Student: The target is an unannotated protein from an Actinomycetota bacterium, possibly a single domain of it.

Target sequence: MLVMVQAEVADRLAAAPGDAAYGAPSVKLQWFMKVSRGANIPRPVFIPVPNVDSGLVFGQRVTPIQTSVSQAQIFRVIDAAFNQRRKMLRSALGAIAGGSAAAEKALIAAGIDPTLRGEMLNIDQYVRLAEALN

Starting minibinder sequence: DLPRVYLIVVYAGKKARIIVKIDGEVSLVMEVPAEDAESIANIFIELLGELYKKFTVIIIKDGKVYERTYERN

Predicted structure:
């Protein structure tokens, strides 16, 4: 799949951990497909000139990640992490884990540094984390 | 003026098309399995809500049209 989208949309679709554009939608989309970013196309290239720049996005369907937990459980963990994205994961996940101590244990079991923020995790790490929290 | 942003989801049998239009221009067209379409559409709703103050979702399924506008205060 190759599409041309508004550059800000393209950035969010293809964002990687640590990118400014990385958000919950970025991570959730990686559950369904691998997405990569192509070149920006400056506004003056188009006639009529659009209000915003365009960018290319490549998307490739992926083999489903094998896991014992549901998509809904994984997405709830992603949402919890990004709802408090400025906090460490052990703090952000406290409510869904039954406290910060439980969240920290699950993070360690999943091989994740509990002091990281949710924006530093990829979809595979969220799947392992959801398994540990289940 | 706010940009006119649409998310359009068209179901057709085992597949669905997800379309983003911005200011009358098709910005994205994606074809997905119908069983994934609701989840992927919800991802786009979340994404567009982060980028735009206002956008409209149109779902076309089984000959019916459903429409909802999202607006952030």
């Amino acid at each position: 799949m190759l599409v041309m989208v508004q550059a800000e949309v393209a950035d969010r679709l293809a964002a990687a951990p640590g990118d400014a554009a990385y958000g919950a939608p970025s991570v959730k989309l990686q559950w369904f497909m691998k997405v990569s970013r192509g070149a920006n196309i400056p506004r003056p290239v188009f006639i009529p000139v659009p209000n915003v720049d365009s960018g290319l996005v490549f998307g490739q369907r992926v083999t489903p990640i094998q896991t014992s937990v549901s998509q809904a459980q994984i997405f709830r963990v992603i949402d919890a992490a990004f709802n408090q994205r400025r906090k460490m994961l052990r703090s952000a996940l406290g409510a869904i884990a039954g406290g910060s101590a439980a969240a920290e244990k699950a993070l360690i079991a999943a091989g994740i540094d509990p002091t990281l923020r949710g924006e530093m995790l990829n979809i595979d790490q969220y799947v392992r984390l959801a398994e540990a929290l289940n | 003026d706010l940009p006119r942003v649409y998310l359009i989801v068209v179901y057709a049998g085992k597949k669905a098309r997800i379309i983003v239009k911005i200011d009358g221009e098709v910005s994205l067209v994606m074809e997905v399995p119908a069983e994934d379409a609701e989840s992927i559409a919800n991802i786009f709703i979340e994404l567009l809500g982060e980028l735009y103050k206002k956008f409209t979702v149109i779902i076309i399924k089984d000959g019916k049209v459903y429409e909802r506008t999202y607006e952030r205060n």

Tutor: Every structure and binding outcome here is a computed prediction, not a measurement.

Student: How does the L28Y/E46D candidate bind compared with the starting sequence?

Tutor: It is predicted to bind more weakly, so both changes are dropped. On the binder's third strand, Leu28 lies against target Val3 and Val5, while tyrosine keeps only Val3. In the binder's helix, Glu46 touches target Pro25 and forms a salt bridge with Lys28, both of which the shorter aspartate hardly reaches. Either loss could be responsible.

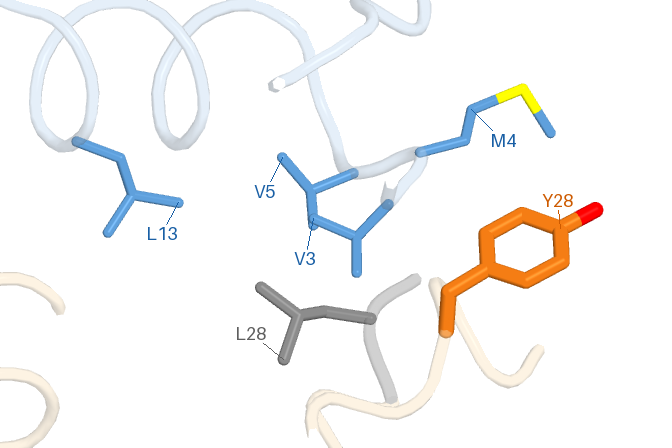
L28Y, with the old side chain in gray, the new one in orange, and target Val3, Met4, Val5 and Leu13 in blue. Throughout, dashed lines are the polar contacts of just the one model drawn; the text counts only contacts that most of the models share.

Student: Does S27I improve binding, or is it a liability?

Tutor: It improves predicted binding, and this candidate becomes the parent sequence. Binder Ser27, on the third strand, makes a backbone hydrogen bond with target Val5. Isoleucine instead rests against target Gln6 and Val9, and burying its larger, nonpolar side chain probably outweighs the lost bond.

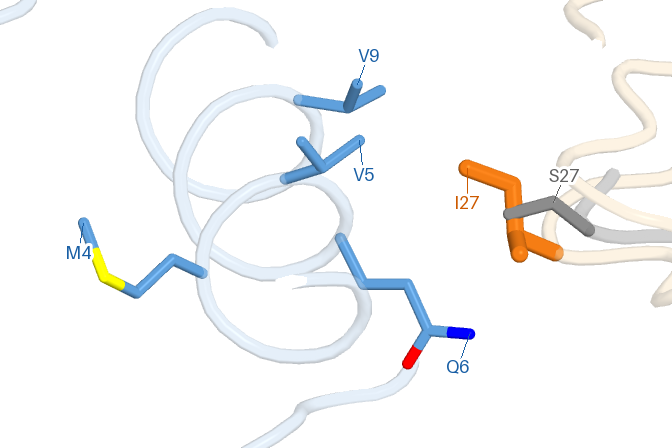
S27I beside target Met4, Val5, Gln6 and Val9.

Student: Can you tell me whether I43F improves affinity?

Tutor: No, predicted affinity drops sharply, and Ile43 stays. From the binder's helix, it nestles among target Pro25, Lys28, Leu29, Phe32 and Phe75. The candidate cannot be placed reliably on the target, so its contacts are unknown, but a rigid ring may be too large for that space.

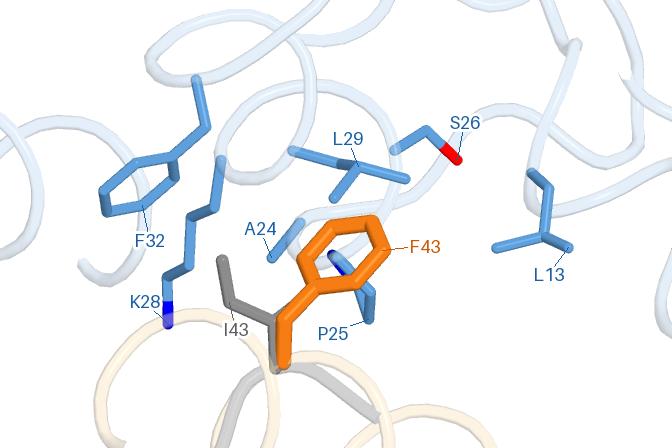
I43F, overlaid on the parent sequence's pose, among target residues including Pro25, Lys28, Leu29 and Phe32.

Student: How does I40L compare with the parent sequence?

Tutor: It binds more weakly in the model, so Ile40 remains. Both side chains reach from the binder's helix to target Phe32, and the contacts alone don't explain the difference.

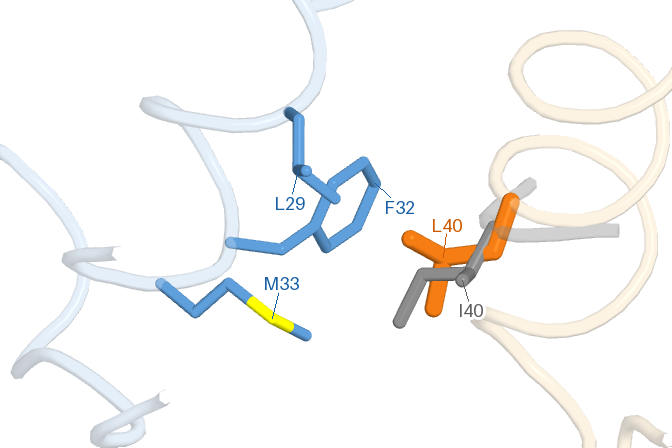
I40L near target Leu29, Phe32 and Met33.

Student: Is L28F a help or a liability?

Tutor: It helps predicted binding and is carried forward. In the current parent sequence's pose, binder Leu28 only grazes target Leu13. Phenylalanine sits against target Leu13, Val57 and Gly59, apparently filling a hydrophobic space that leucine leaves open. Nearby, binder Ile22 gains contact with target Val9, and binder Met30 with target Gly59 and Gln60.

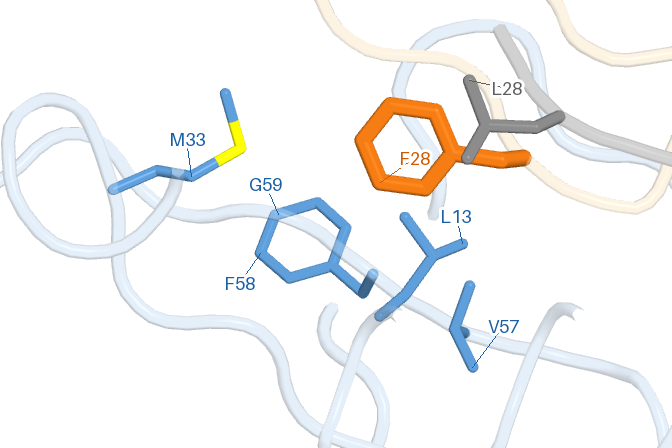
L28F with target Leu13, Met33, Val57, Phe58 and Gly59.

Student: Does affinity improve with E46I?

Tutor: No, computed affinity falls, and the binder keeps Glu46. Isoleucine still touches target Pro25 and removes a negative charge near target Asp79, while binder Leu51 picks up target Glu8. But the salt bridge to target Lys28 is gone, and it seems to be worth more than those gains.

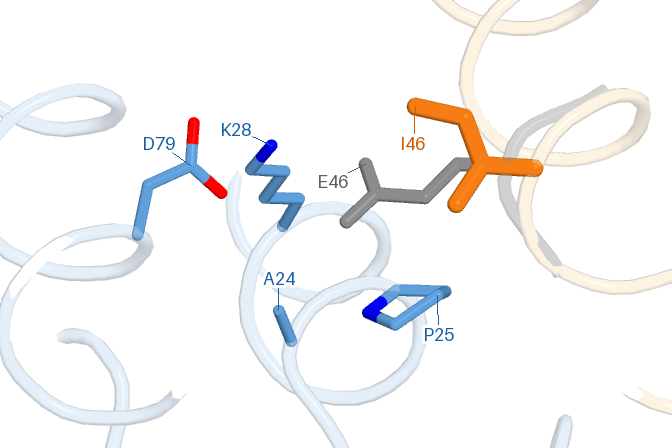
E46I near target Ala24, Pro25, Lys28 and Asp79.

Student: Describe how M30A binds relative to the parent sequence.

Tutor: It is predicted to bind more tightly, so it is adopted. Met30, on the binder's third strand, contacts target Met33, Gly59, Gln60 and Arg61. Alanine retains only Met33 and Gly59, and binder Ile22 and Leu51 lose touch with target Val5 and Arg12, respectively. However, binder Val29 gains backbone hydrogen bonds to target Val57 and Gly59. The smaller side chain probably lets the two strands come close enough to pair, as they would within a beta sheet.

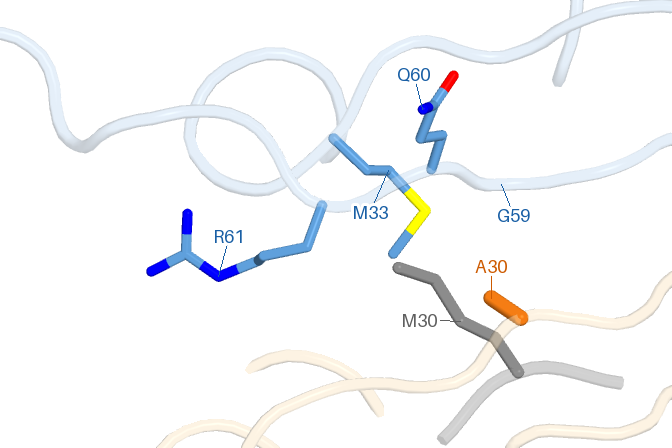
M30A beside target Met33, Gly59, Gln60 and Arg61.

Student: Does S39L strengthen binding or weaken it?

Tutor: Neither; the prediction is about neutral, and Ser39 stays in the binder's helix. Serine touches target Phe32 and hydrogen-bonds to Gln71, whereas leucine keeps only Phe32. That bond may contribute little, or the extra nonpolar surface may compensate for it.

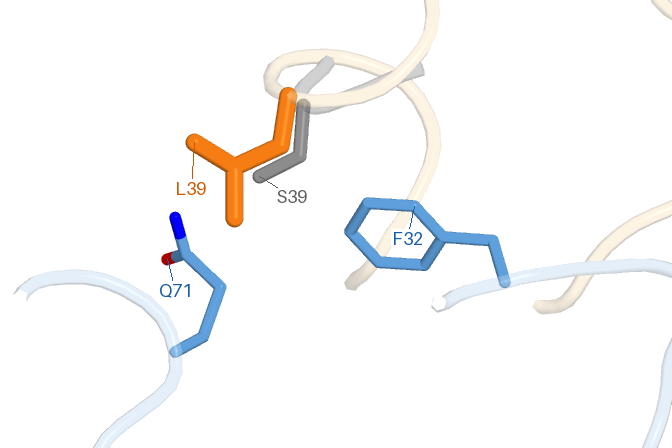
S39L with target Phe32 and Gln71.

Student: Does V29Y raise affinity?

Tutor: No, predicted affinity is roughly steady, so the parent sequence is unchanged. Tyrosine preserves this strand position's backbone bonds to target Val57 and Gly59 and adds contact with target Ile47 and Phe58. Why the added contact brings no clear gain is not evident.

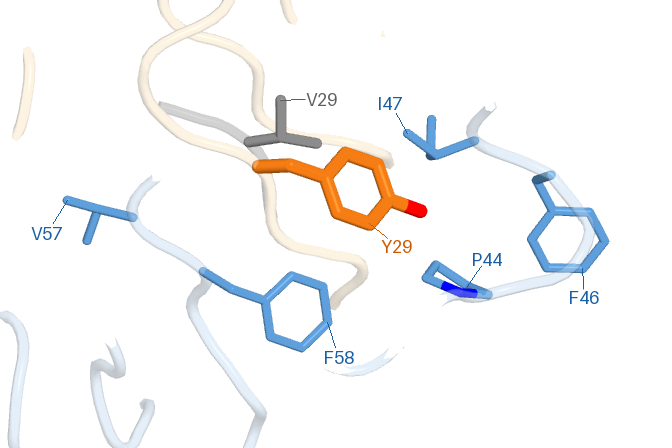
V29Y near target Pro44, Phe46, Ile47, Val57 and Phe58.

Student: How does F28L/D36E bind compared with the parent sequence?

Tutor: Far more weakly, by prediction, and neither change is kept. Binder Phe28 contacts target Leu13, Met33, Val57 and Gly59, while leucine merely brushes Leu13 and Val57. Binder Ile27 and Val29 also lose their backbone bonds to target Val57, and binder Ile22 loses target Val9. At position 36 of the binder's helix, either acid touches target Phe32 and forms a salt bridge with Arg61. The lost ring is thus the likelier cause, though this candidate doesn't separate the two changes.

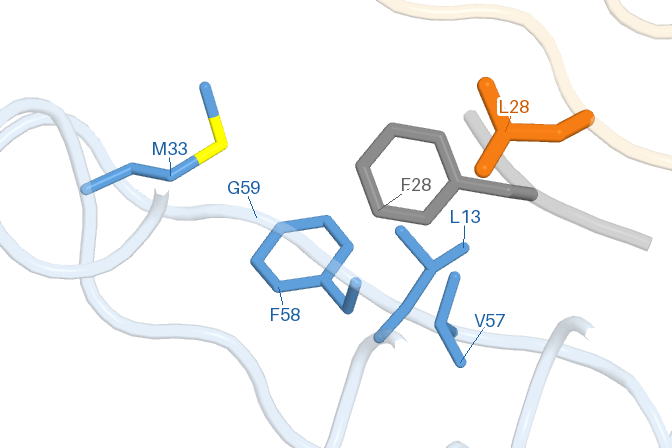
F28L with target Leu13, Met33, Val57, Phe58 and Gly59.

Student: Is L47T an improvement or a liability?

Tutor: It is a large predicted liability and is set aside. Leu47, in the binder's helix, lies against target Arg12, Leu13 and Pro25. The shorter, more polar threonine reaches only Arg12, probably leaving a hydrophobic patch poorly covered.

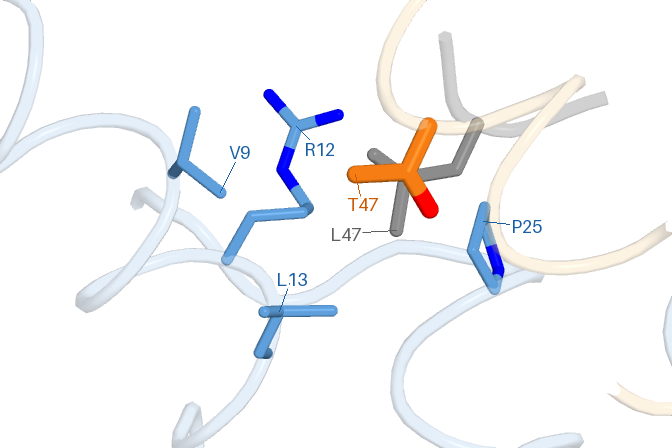
L47T facing target Val9, Arg12, Leu13 and Pro25.

Student: And does L47F improve affinity?

Tutor: No, modelled affinity drops steeply here too, so Leu47 stays. Phenylalanine keeps leucine's partners and adds target Val9, but binder Leu51 loses its own contact with Val9. With threonine and phenylalanine both faring badly, the site seems to need a nonpolar side chain of about leucine's size and shape.

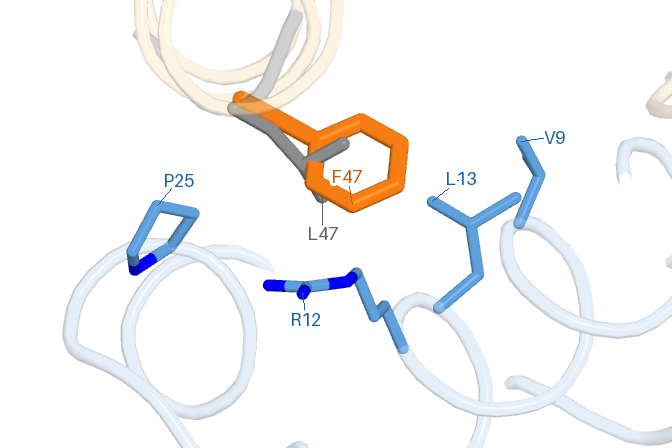
L47F facing target Val9, Arg12, Leu13 and Pro25.

Student: How does V29Y/P33L compare with the parent sequence?

Tutor: It is expected to bind more tightly, and both changes are carried forward. Binder Tyr29 again adds target Ile47 and Phe58 while keeping its backbone bonds. Further along that strand, Leu33 touches target Arg61, as proline does. Since V29Y alone is neutral, P33L appears to tip the balance, either by itself or together with the tyrosine. The contacts don't show why, though replacing proline might relax the strand's backbone.

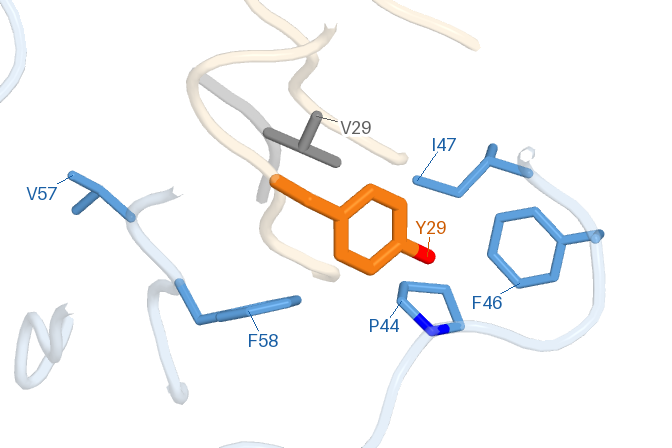
V29Y, from V29Y/P33L, near target Pro44, Phe46, Ile47, Val57 and Phe58.

Student: Does F44W help binding or hurt it?

Tutor: It hurts predicted binding badly, and Phe44 is retained. This ring on the binder's helix meets target Leu13 and Leu29. The tryptophan candidate has no trustworthy bound structure, so crowding by the larger ring is only a plausible explanation.

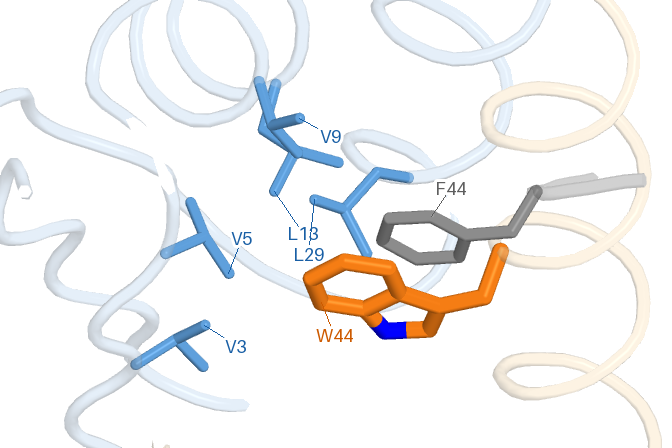
F44W with target Val3, Val5, Val9, Leu13 and Leu29.

Student: Is affinity any higher with I27V?

Tutor: No, computed affinity holds about steady, and the binder keeps Ile27. Valine preserves the contact with target Gln6 and the backbone bond to target Val57. It no longer reaches target Val9, and binder Ile22 loses a hydrogen bond to target Gln6, but those losses appear to be tolerated.

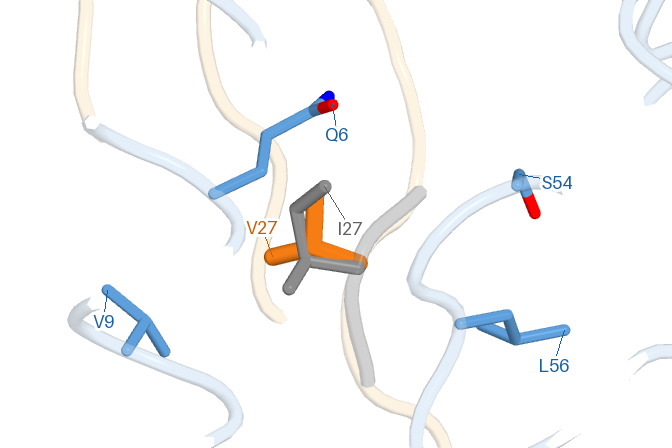
I27V beside target Gln6, Val9, Ser54 and Leu56.

Student: How does the E25K candidate bind?

Tutor: It is predicted to bind much as the parent sequence does, and is not adopted. Either residue at this position on the binder's third strand only skims target Gln6, which probably explains why reversing the charge matters so little.

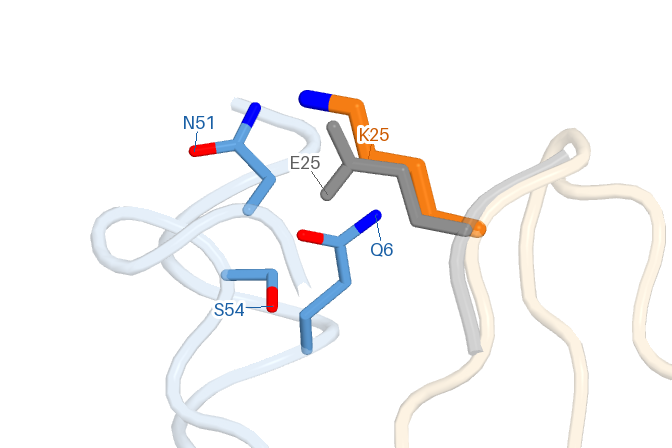
E25K near target Gln6, Asn51 and Ser54.

Student: Which sequence is best overall?

Tutor: The one carrying S27I/L28F/V29Y/M30A/P33L. It is predicted to bind far better than the start, with a confidently modelled interface.

Final sequence: DLPRVYLIVVYAGKKARIIVKIDGEVIFYAEVLAEDAESIANIFIELLGELYKKFTVIIIKDGKVYERTYERN

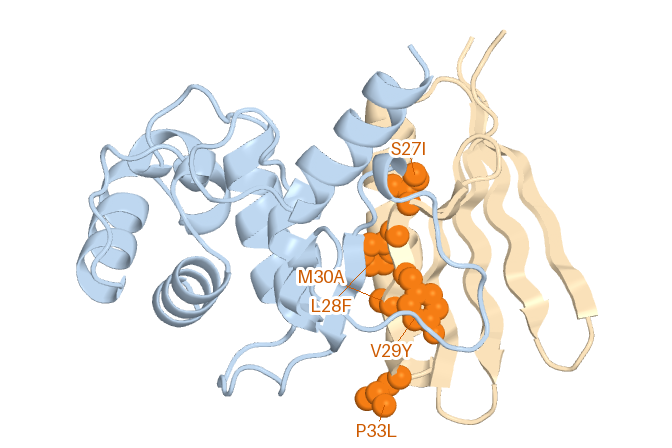
The final complex, with the target in pale blue, the binder in pale orange and the side chains that differ from the start as orange spheres.

Student: What does this target want from a binder?

Tutor: The predictions favor a strand that pairs with the target's own strand, next to a closely fitting helix. The backbone of binder residues 27 and 29 bonds to target Val57, and 29 also to Gly59. Along that binder strand, the preference is for isoleucine or valine at 27, phenylalanine at 28 to reach target Leu13 and Val57, and a small residue such as alanine at 30. Tyr29 and Leu33 are favored as a pair.

On the binder's helix, the predictions favor Ile40, Ile43, Phe44 and Leu47, covering the hydrophobic surface around target Leu13, Pro25, Leu29 and Phe32. They also favor glutamate at binder position 46, long enough to form a salt bridge with target Lys28. Binder positions 25 and 39 tolerate the changes tried.

They argue against enlarging binder residues 43, 44 or 47, putting a small polar residue at 47 or leucine at 40, giving up the salt bridge at 46, or disturbing the strand pairing. Here, a side chain's fit seems to matter more than how many target residues it touches.